The target was the DUF5678 domain-containing protein from Candidatus Shapirobacteria.

Target sequence: MDTNILQKELDYYEKNKELFLKNYSNQFLLIKNEELLGSFTNEVDAYNTGIKKLGNQAFLIKQAIQTKFIQTNYSLYSGLIHASL

Starting binder sequence: SLSSLILASQLYLAQMAMRGLLRRAVESIAEALEREGGYDDLADEVRRIYRRGRRRRESDHEITFQISRALSRFAREQGDPDAEGLILYAPPQ

This is the structural model for those sequences.
Amino acid sequence: MDTNILQKELDYYEKNKELFLKNYSNQFLLIKNEELLGSFTNEVDAYNTGIKKLGNQAFLIKQAIQTKFIQTNYSLYSGLIHASL
Amino acid sequence: SLSSLILASQLYLAQMAMRGLLRRAVESIAEALEREGGYDDLADEVRRIYRRGRRRRESDHEITFQISRALSRFAREQGDPDAEGLILYAPPQ
Repeated sequence: MDTNILQKELDYYEKNKELFLKNYSNQFLLIKNEELLGSFTNEVDAYNTGIKKLGNQAFLIKQAIQTKFIQTNYSLYSGLIHASL
Repeated sequence: SLSSLILASQLYLAQMAMRGLLRRAVESIAEALEREGGYDDLADEVRRIYRRGRRRRESDHEITFQISRALSRFAREQGDPDAEGLILYAPPQ
């Protein structure tokens, strides 16, 4: 259930990754749902804008950098939960 | 890989902060970093950011942002081109 947090936003980033890398290379993208709310040269500006626009809502700040793919590592995630006893 | 560990830690951190369980998340992430080997300094940094934020009465989402940023910065400093950018989550509560 909770493993789906920000999944819509991560999927949106991956779906548009080539366009984002072309237009916003190395910038920090503020993403909510399936919408790009802004691009920023640093993560603090993205964060402050996210708080201002979205308040207590979850949002994604993702740097547009060349990576092979974004994927939740369920094995590591499960291990983090287990270790927290 | 480092990128996988960082992404998993950032998502876990955000999710647990949402539940009001930020302290537990910090402990789990730091322990996972130590378990993977070679990341003890980062584990200490994660703990330090949490403790400092609590002393300064920073909100959970502020502390989450600071830790998530530290994780991303560390990965980038290691020269891992696959390192993920910052993932920030603001608790709904």

All structures and outcomes here are model predictions, untested by experiment.

## Design 1

Ile29→Leu was a probable improvement on the starting binder. In helix 2, isoleucine had made no lasting target contact, whereas leucine grazed the target's Leu80. Binder Ser4 also gained a backbone hydrogen bond with target Asn73. Leucine suits helices well and may have settled this region. This design became the reference.

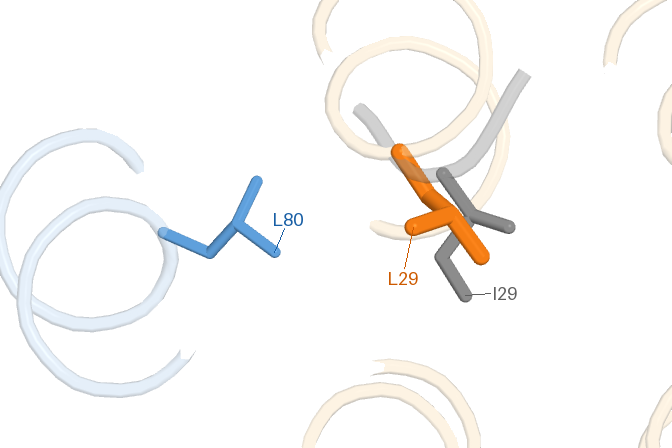
Ile29→Leu beside target Leu80, with the old side chain gray, the new one orange and the target blue. Only one of the repeated predictions is pictured each time, with dashes for its possible hydrogen bonds; some don't hold up in repeat predictions, and the text doesn't count them.

## Design 2

After Ser68→Ala, the binder was predicted to gain affinity over the reference. Neither residue held a target contact from this site in helix 4, so the benefit was probably indirect, perhaps reflecting alanine's preference for helices. Elsewhere, binder Ala14 and Ala32 gained packing against target Ile5 and Leu80, respectively. The replacement was carried into the new reference.

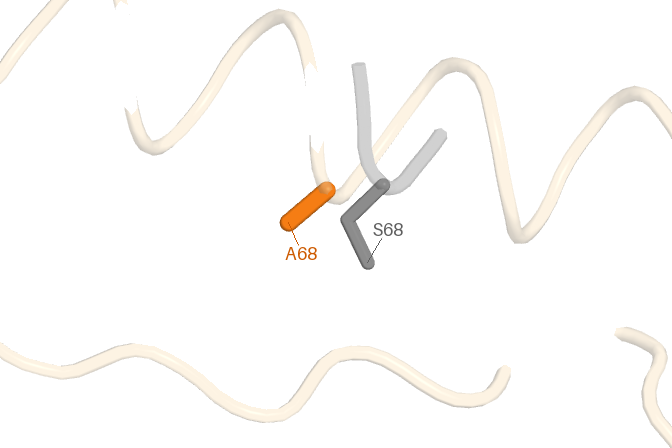
Ser68→Ala, with no target residue near enough to draw.

## Design 3

Pro91→Gln was classed as affinity-reducing in the prediction. Proline, in the binder's terminal loop, had rested against target Asn56, Gln57 and Ala58. Glutamine hydrogen-bonded to the Asn56 backbone but touched only that residue. The compact, rigid ring probably fitted this target loop better, and the reference stood.

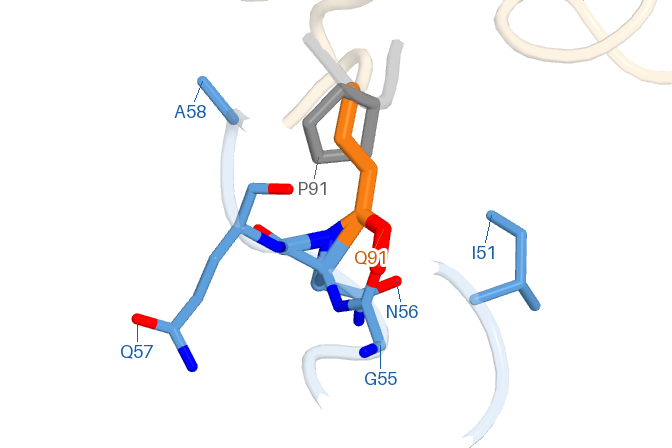
Pro91→Gln near target Asn56, Gln57 and Ala58.

## Design 4

With Leu7→Ala, the modelled binder gripped the target far worse. Leucine had reached from helix 1 to target Ile70, Gln71 and Thr72, while alanine only brushed Ile70. Binder Ala14 and Met18 also lost their packing on target Ile5, suggesting that the larger side chain had helped seat the helix. Leu7 was retained.

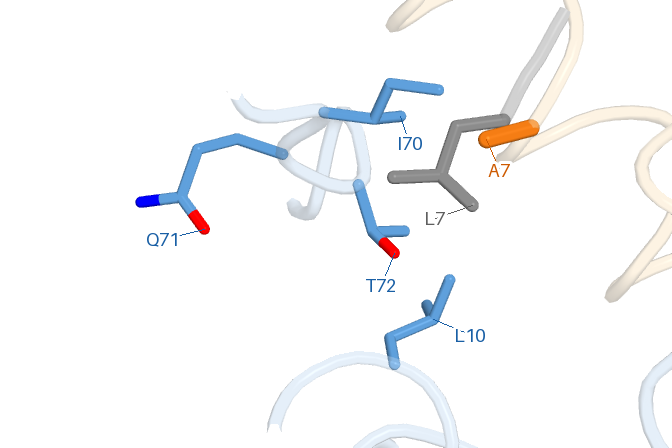
Leu7→Ala near target Ile70, Gln71 and Thr72.

## Design 5

Ser4→Pro + Leu7→Val + Phe65→Trp was a probable impairment, and a large one. The binder shifted on the target. Proline, which has no backbone NH, met target Tyr77 and lost serine's backbone hydrogen bond with Asn73. Valine kept none of Leu7's contacts. In helix 4, tryptophan still touched target Glu43 and Tyr47 but exchanged Val44 for Ile61. Their separate effects were unresolved, and none was kept.

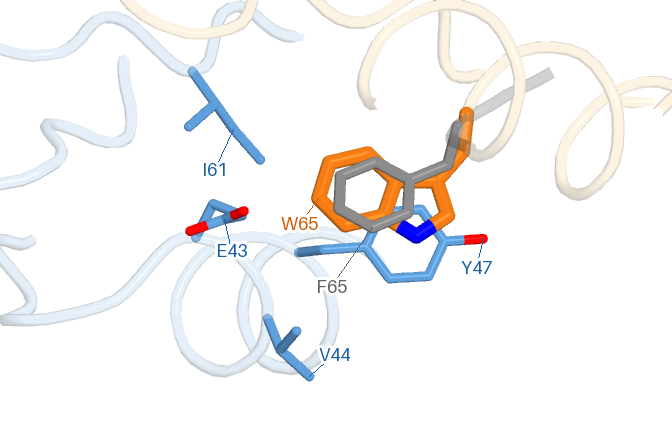
Phe65→Trp near target Glu43, Val44, Tyr47 and Ile61.

## Design 6

After Glu36→Arg, the binder showed a predicted loss in affinity. Glutamate in helix 2 had leaned on target Leu76, whereas arginine only skimmed Leu76 and Asn73. Nearby, binder Ala32 lost target Leu80. The longer, oppositely charged side chain may have loosened this helix's fit. The reference was unchanged.

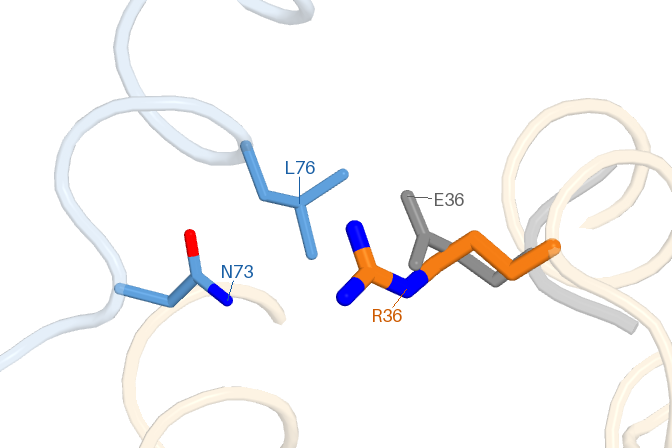
Glu36→Arg near target Asn73 and Leu76.

## Design 7

The prediction classed Leu86→Asp as strongly affinity-reducing. Leucine on the binder's strand had lain against target Lys62. Aspartate kept that contact and added a salt bridge, and binder Glu84 also paired with Lys62. The charge pairing evidently did not compensate, perhaps because aspartate is poorly suited to strands and costly to shield from water. The replacement was dropped.

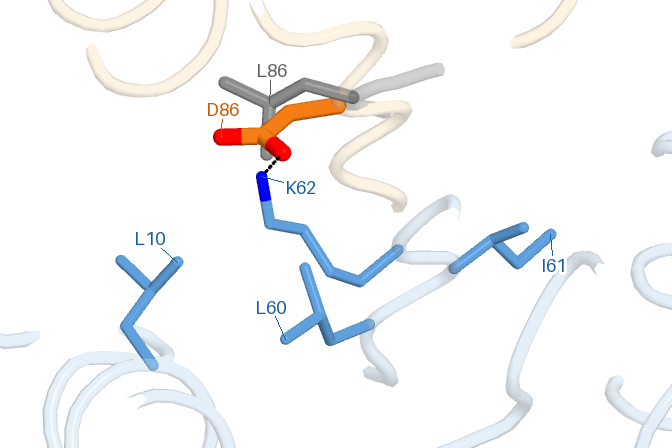
Leu86→Asp near target Leu10, Leu60, Ile61 and Lys62.

## Design 8

With Ala68→Asn, the binder was expected to grip the target less well. Position 68 still made no sustained target contact, but the packing that binder Ala14 and Ala32 had gained in design 2 disappeared. Like serine, asparagine is polar and favors helices less than alanine, which supported an indirect role through the binder's fold. Ala68 stayed.

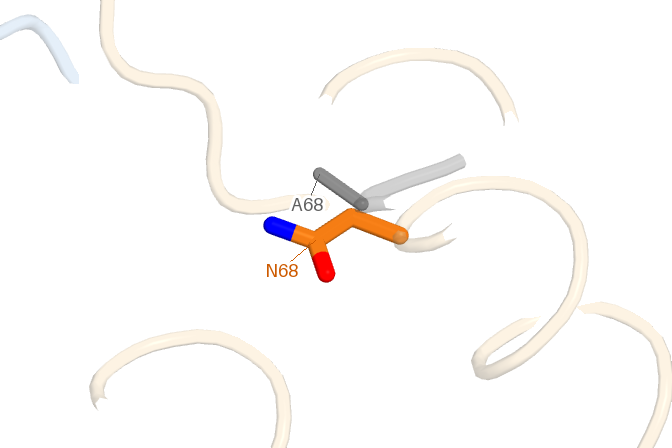
Ala68→Asn, with no target residue within drawing range.

## Design 9

Arg24→Ala + Glu36→Ala + Tyr89→Phe probably impaired binding severely. The helix 2 alanines gave up Arg24's hydrogen bond to the backbone of target Ser84 and Glu36's contact with Leu76. On the strand, Tyr89 had packed against target Tyr47, Ile51 and Phe59 and paired with the Phe59 backbone. Phenylalanine made only glancing contacts in a shifted pose. The missing hydroxyl could not be blamed alone, and the reference stood.

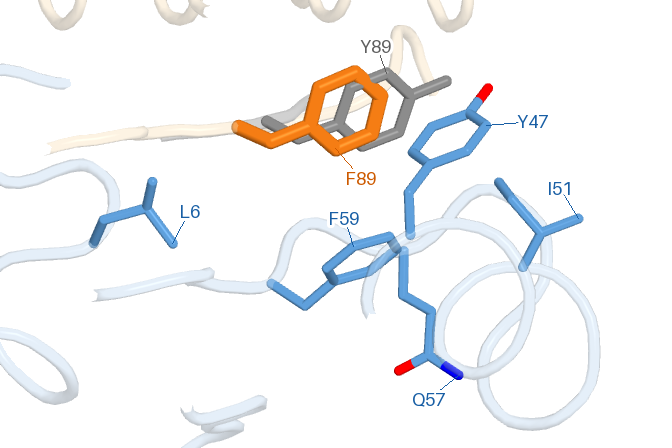
Tyr89→Phe near target Tyr47, Ile51 and Phe59.

## Design 10

After Arg24→Tyr + Glu84→Tyr + Ile87→Asp, predicted affinity fell far below the reference. No reliable pose emerged, so the new contacts were unknown. Arg24 had bonded to target Ser84, and loop residue Glu84 had touched target Ile65. Ile87 had packed on target Glu43 and paired with the Ile61 backbone. Aspartate there could have repelled Glu43 and weakened the strand, though this was not isolated. The set was discarded.

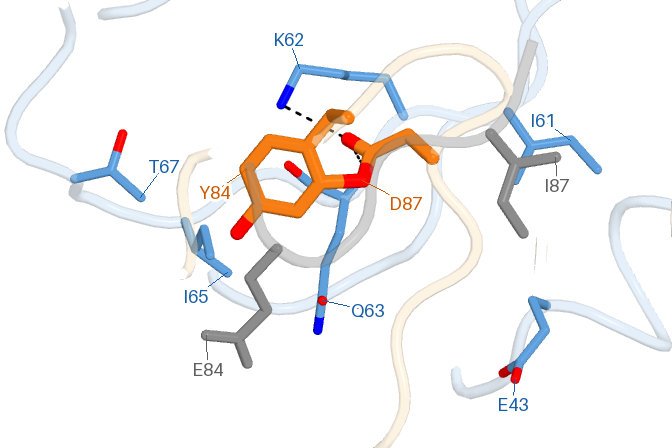
Ile87→Asp and Glu84→Tyr near target Glu43, Ile61, Lys62 and Ile65.

## Design 11

Arg24→Met + Ala32→Tyr + Phe65→Met fell in the strongly affinity-reducing class of predictions. The binder could not be placed with confidence. Methionine lacked Arg24's hydrogen-bonding group, and tyrosine may have crowded target Leu80, where Ala32 had fitted. Position 65 lost the ring that had covered target Glu43, Val44 and Tyr47. Any of these could have contributed, and none was carried forward.

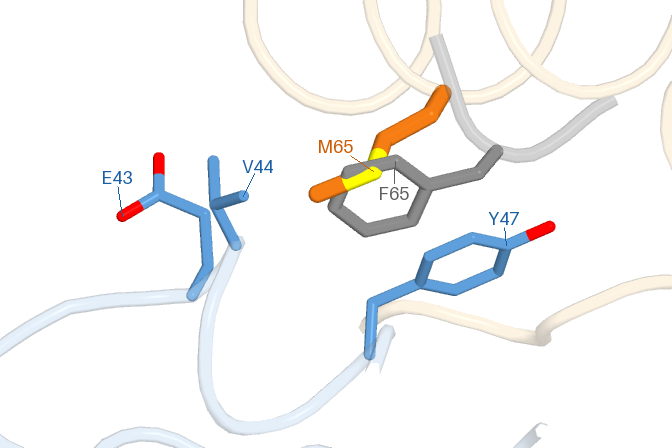
Phe65→Met near target Glu43, Val44 and Tyr47.

## Design 12

With Gln10→Leu + Leu11→Lys + Leu86→Val, the binder was predicted to grip the target better. Position 10 in helix 1 had no stable target contact before or after. Leu11 had touched target Asn4, Ile5, Thr72 and Tyr77, while lysine kept Ile5 and hydrogen-bonded to Gln7. Valine, a good strand former, retained target Lys62 and added Leu10.

The pose shifted. Binder Ser4 lost target Asn73 and Leu7 lost Ile70, while Arg76 gained target Ile65 and Glu84 bonded to Thr67. No single replacement could be credited, and all three entered the new reference.

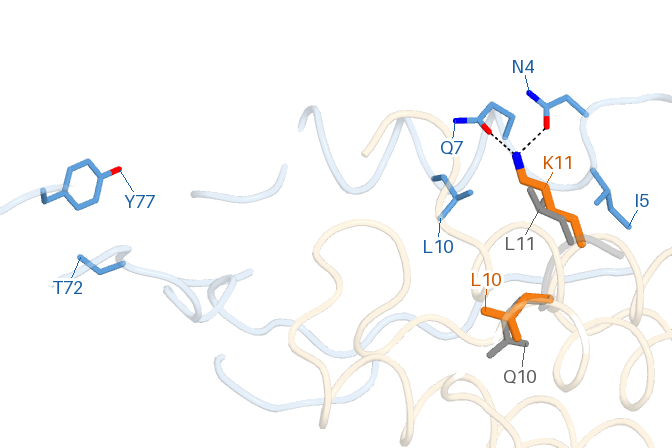
Leu11→Lys and Gln10→Leu near target Asn4, Ile5, Gln7 and Tyr77.

## Design 13

Pro81→Ile was probably a wash. Proline, in the loop before the strand, had just grazed target Thr67. Isoleucine packed against it more fully, but binder Glu84 lost its hydrogen bond to the same residue. The two effects may have cancelled, and Pro81 was kept.

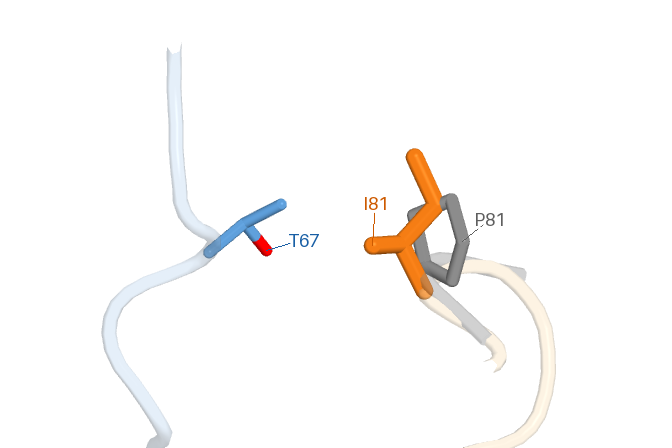
Pro81→Ile beside target Thr67.

## Design 14

After His61→Leu + Arg73→Asn + Pro81→Tyr, the binder showed a large predicted loss in affinity. The complex was too uncertain to reveal new contacts. His61 in helix 4 and Pro81 had only lightly touched target Tyr47 and Thr67, respectively. Arg73 had formed a salt bridge with target Glu43, which neutral asparagine could not replace. That was one plausible but unisolated cause, and the reference stood.

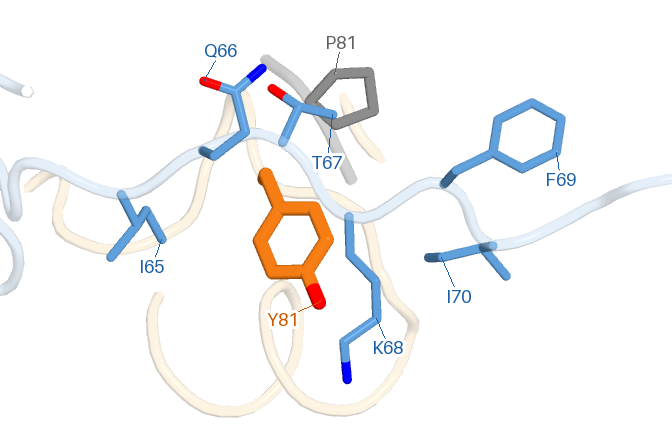
Pro81→Tyr laid onto the reference pose, near target Ile65, Gln66, Thr67 and Lys68.

## Design 15

Gln15→Arg + Phe65→Tyr + Ala90→Pro was predicted to be strongly affinity-reducing. It gave no dependable pose. Gln15 in helix 1 had rested on target Ile5, and loop residue Ala90 had brushed Ile5 and Ala58. Proline may have strained the end of the strand, while tyrosine brought a hydroxyl to Phe65's site by target Val44 and Tyr47. The cause remained open, and none was kept.

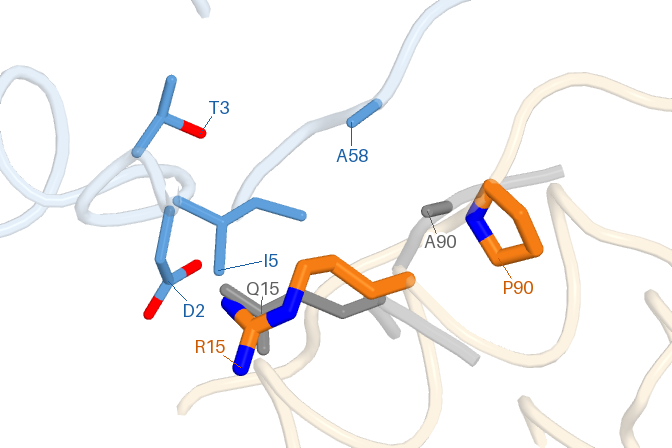
Gln15→Arg and Ala90→Pro laid onto the reference pose, near target Asp2, Thr3, Ile5 and Ala58.

## Design 16

With Phe65→Ser + Arg69→Lys + Gln78→Met, the binder's computed grip on the target was far worse. These helix 4 replacements left its placement uncertain. Gln78 had made no persistent target contact, and lysine preserved the charge of Arg69, which had lain against target Glu43. Losing the Phe65 ring was therefore the likeliest cause, although it was not tested alone. The reference was retained.

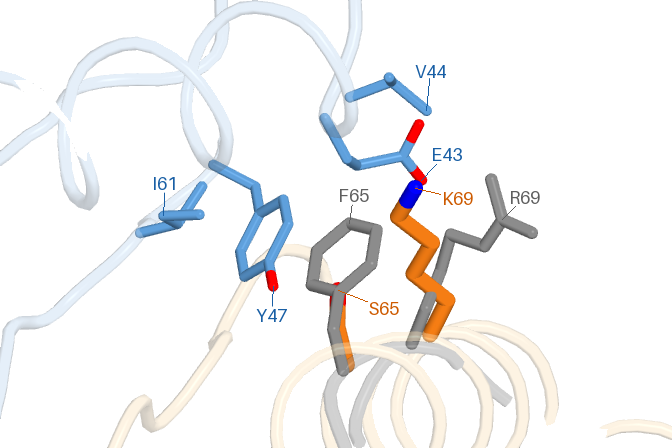
Phe65→Ser and Arg69→Lys laid onto the reference pose, near target Glu43, Val44, Tyr47 and Ile61.

## The final design and the target's preferences

Design 12 was the best overall, carrying Gln10→Leu + Leu11→Lys + Ile29→Leu + Ser68→Ala + Leu86→Val. It was predicted to bind far better than the starting design, with a confidently modelled interface.

Final binder sequence: SLSSLILASLKYLAQMAMRGLLRRAVESLAEALEREGGYDDLADEVRRIYRRGRRRRESDHEITFQIARALSRFAREQGDPDAEGVILYAPPQ

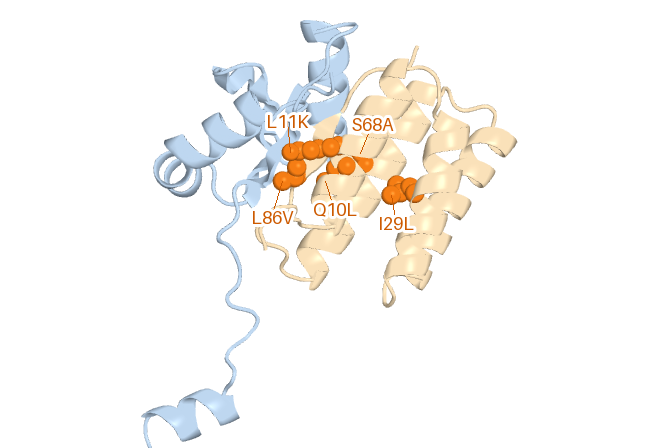
The final complex, with the target pale blue, the binder pale orange and side chains that differ from the start as orange spheres.

The predictions favored a binder strand paired with the target's strand, with binder Gly85, Ile87 and Tyr89 bonding to the backbones of target Gln63, Ile61 and Phe59, respectively. Nonpolar or aromatic side chains suited this stretch. Val86 and Leu88 met target Leu10, Tyr89 covered Tyr47 and Ile51, and Pro91 fitted against Asn56 and Gln57.

In helix 4, the favored design placed Phe65 over target Glu43, Val44 and Tyr47, Arg69 and Arg73 at Glu43, and Arg76 at Gln63. Every design that replaced Phe65 scored far worse, though always alongside other replacements. Binder Lys11 and Gln15 held target Ile5. The helix-friendly Leu29 and Ala68 appeared to help with little or no direct contact.

The predictions argued against aspartate at binder position 86, glutamine at 91 and polar residues at 68. In the earlier pose they also disfavored alanine at 7 and arginine at 36. A new salt bridge or hydrogen bond did not make up for replacing a well-fitted nonpolar side chain at 86 or 91.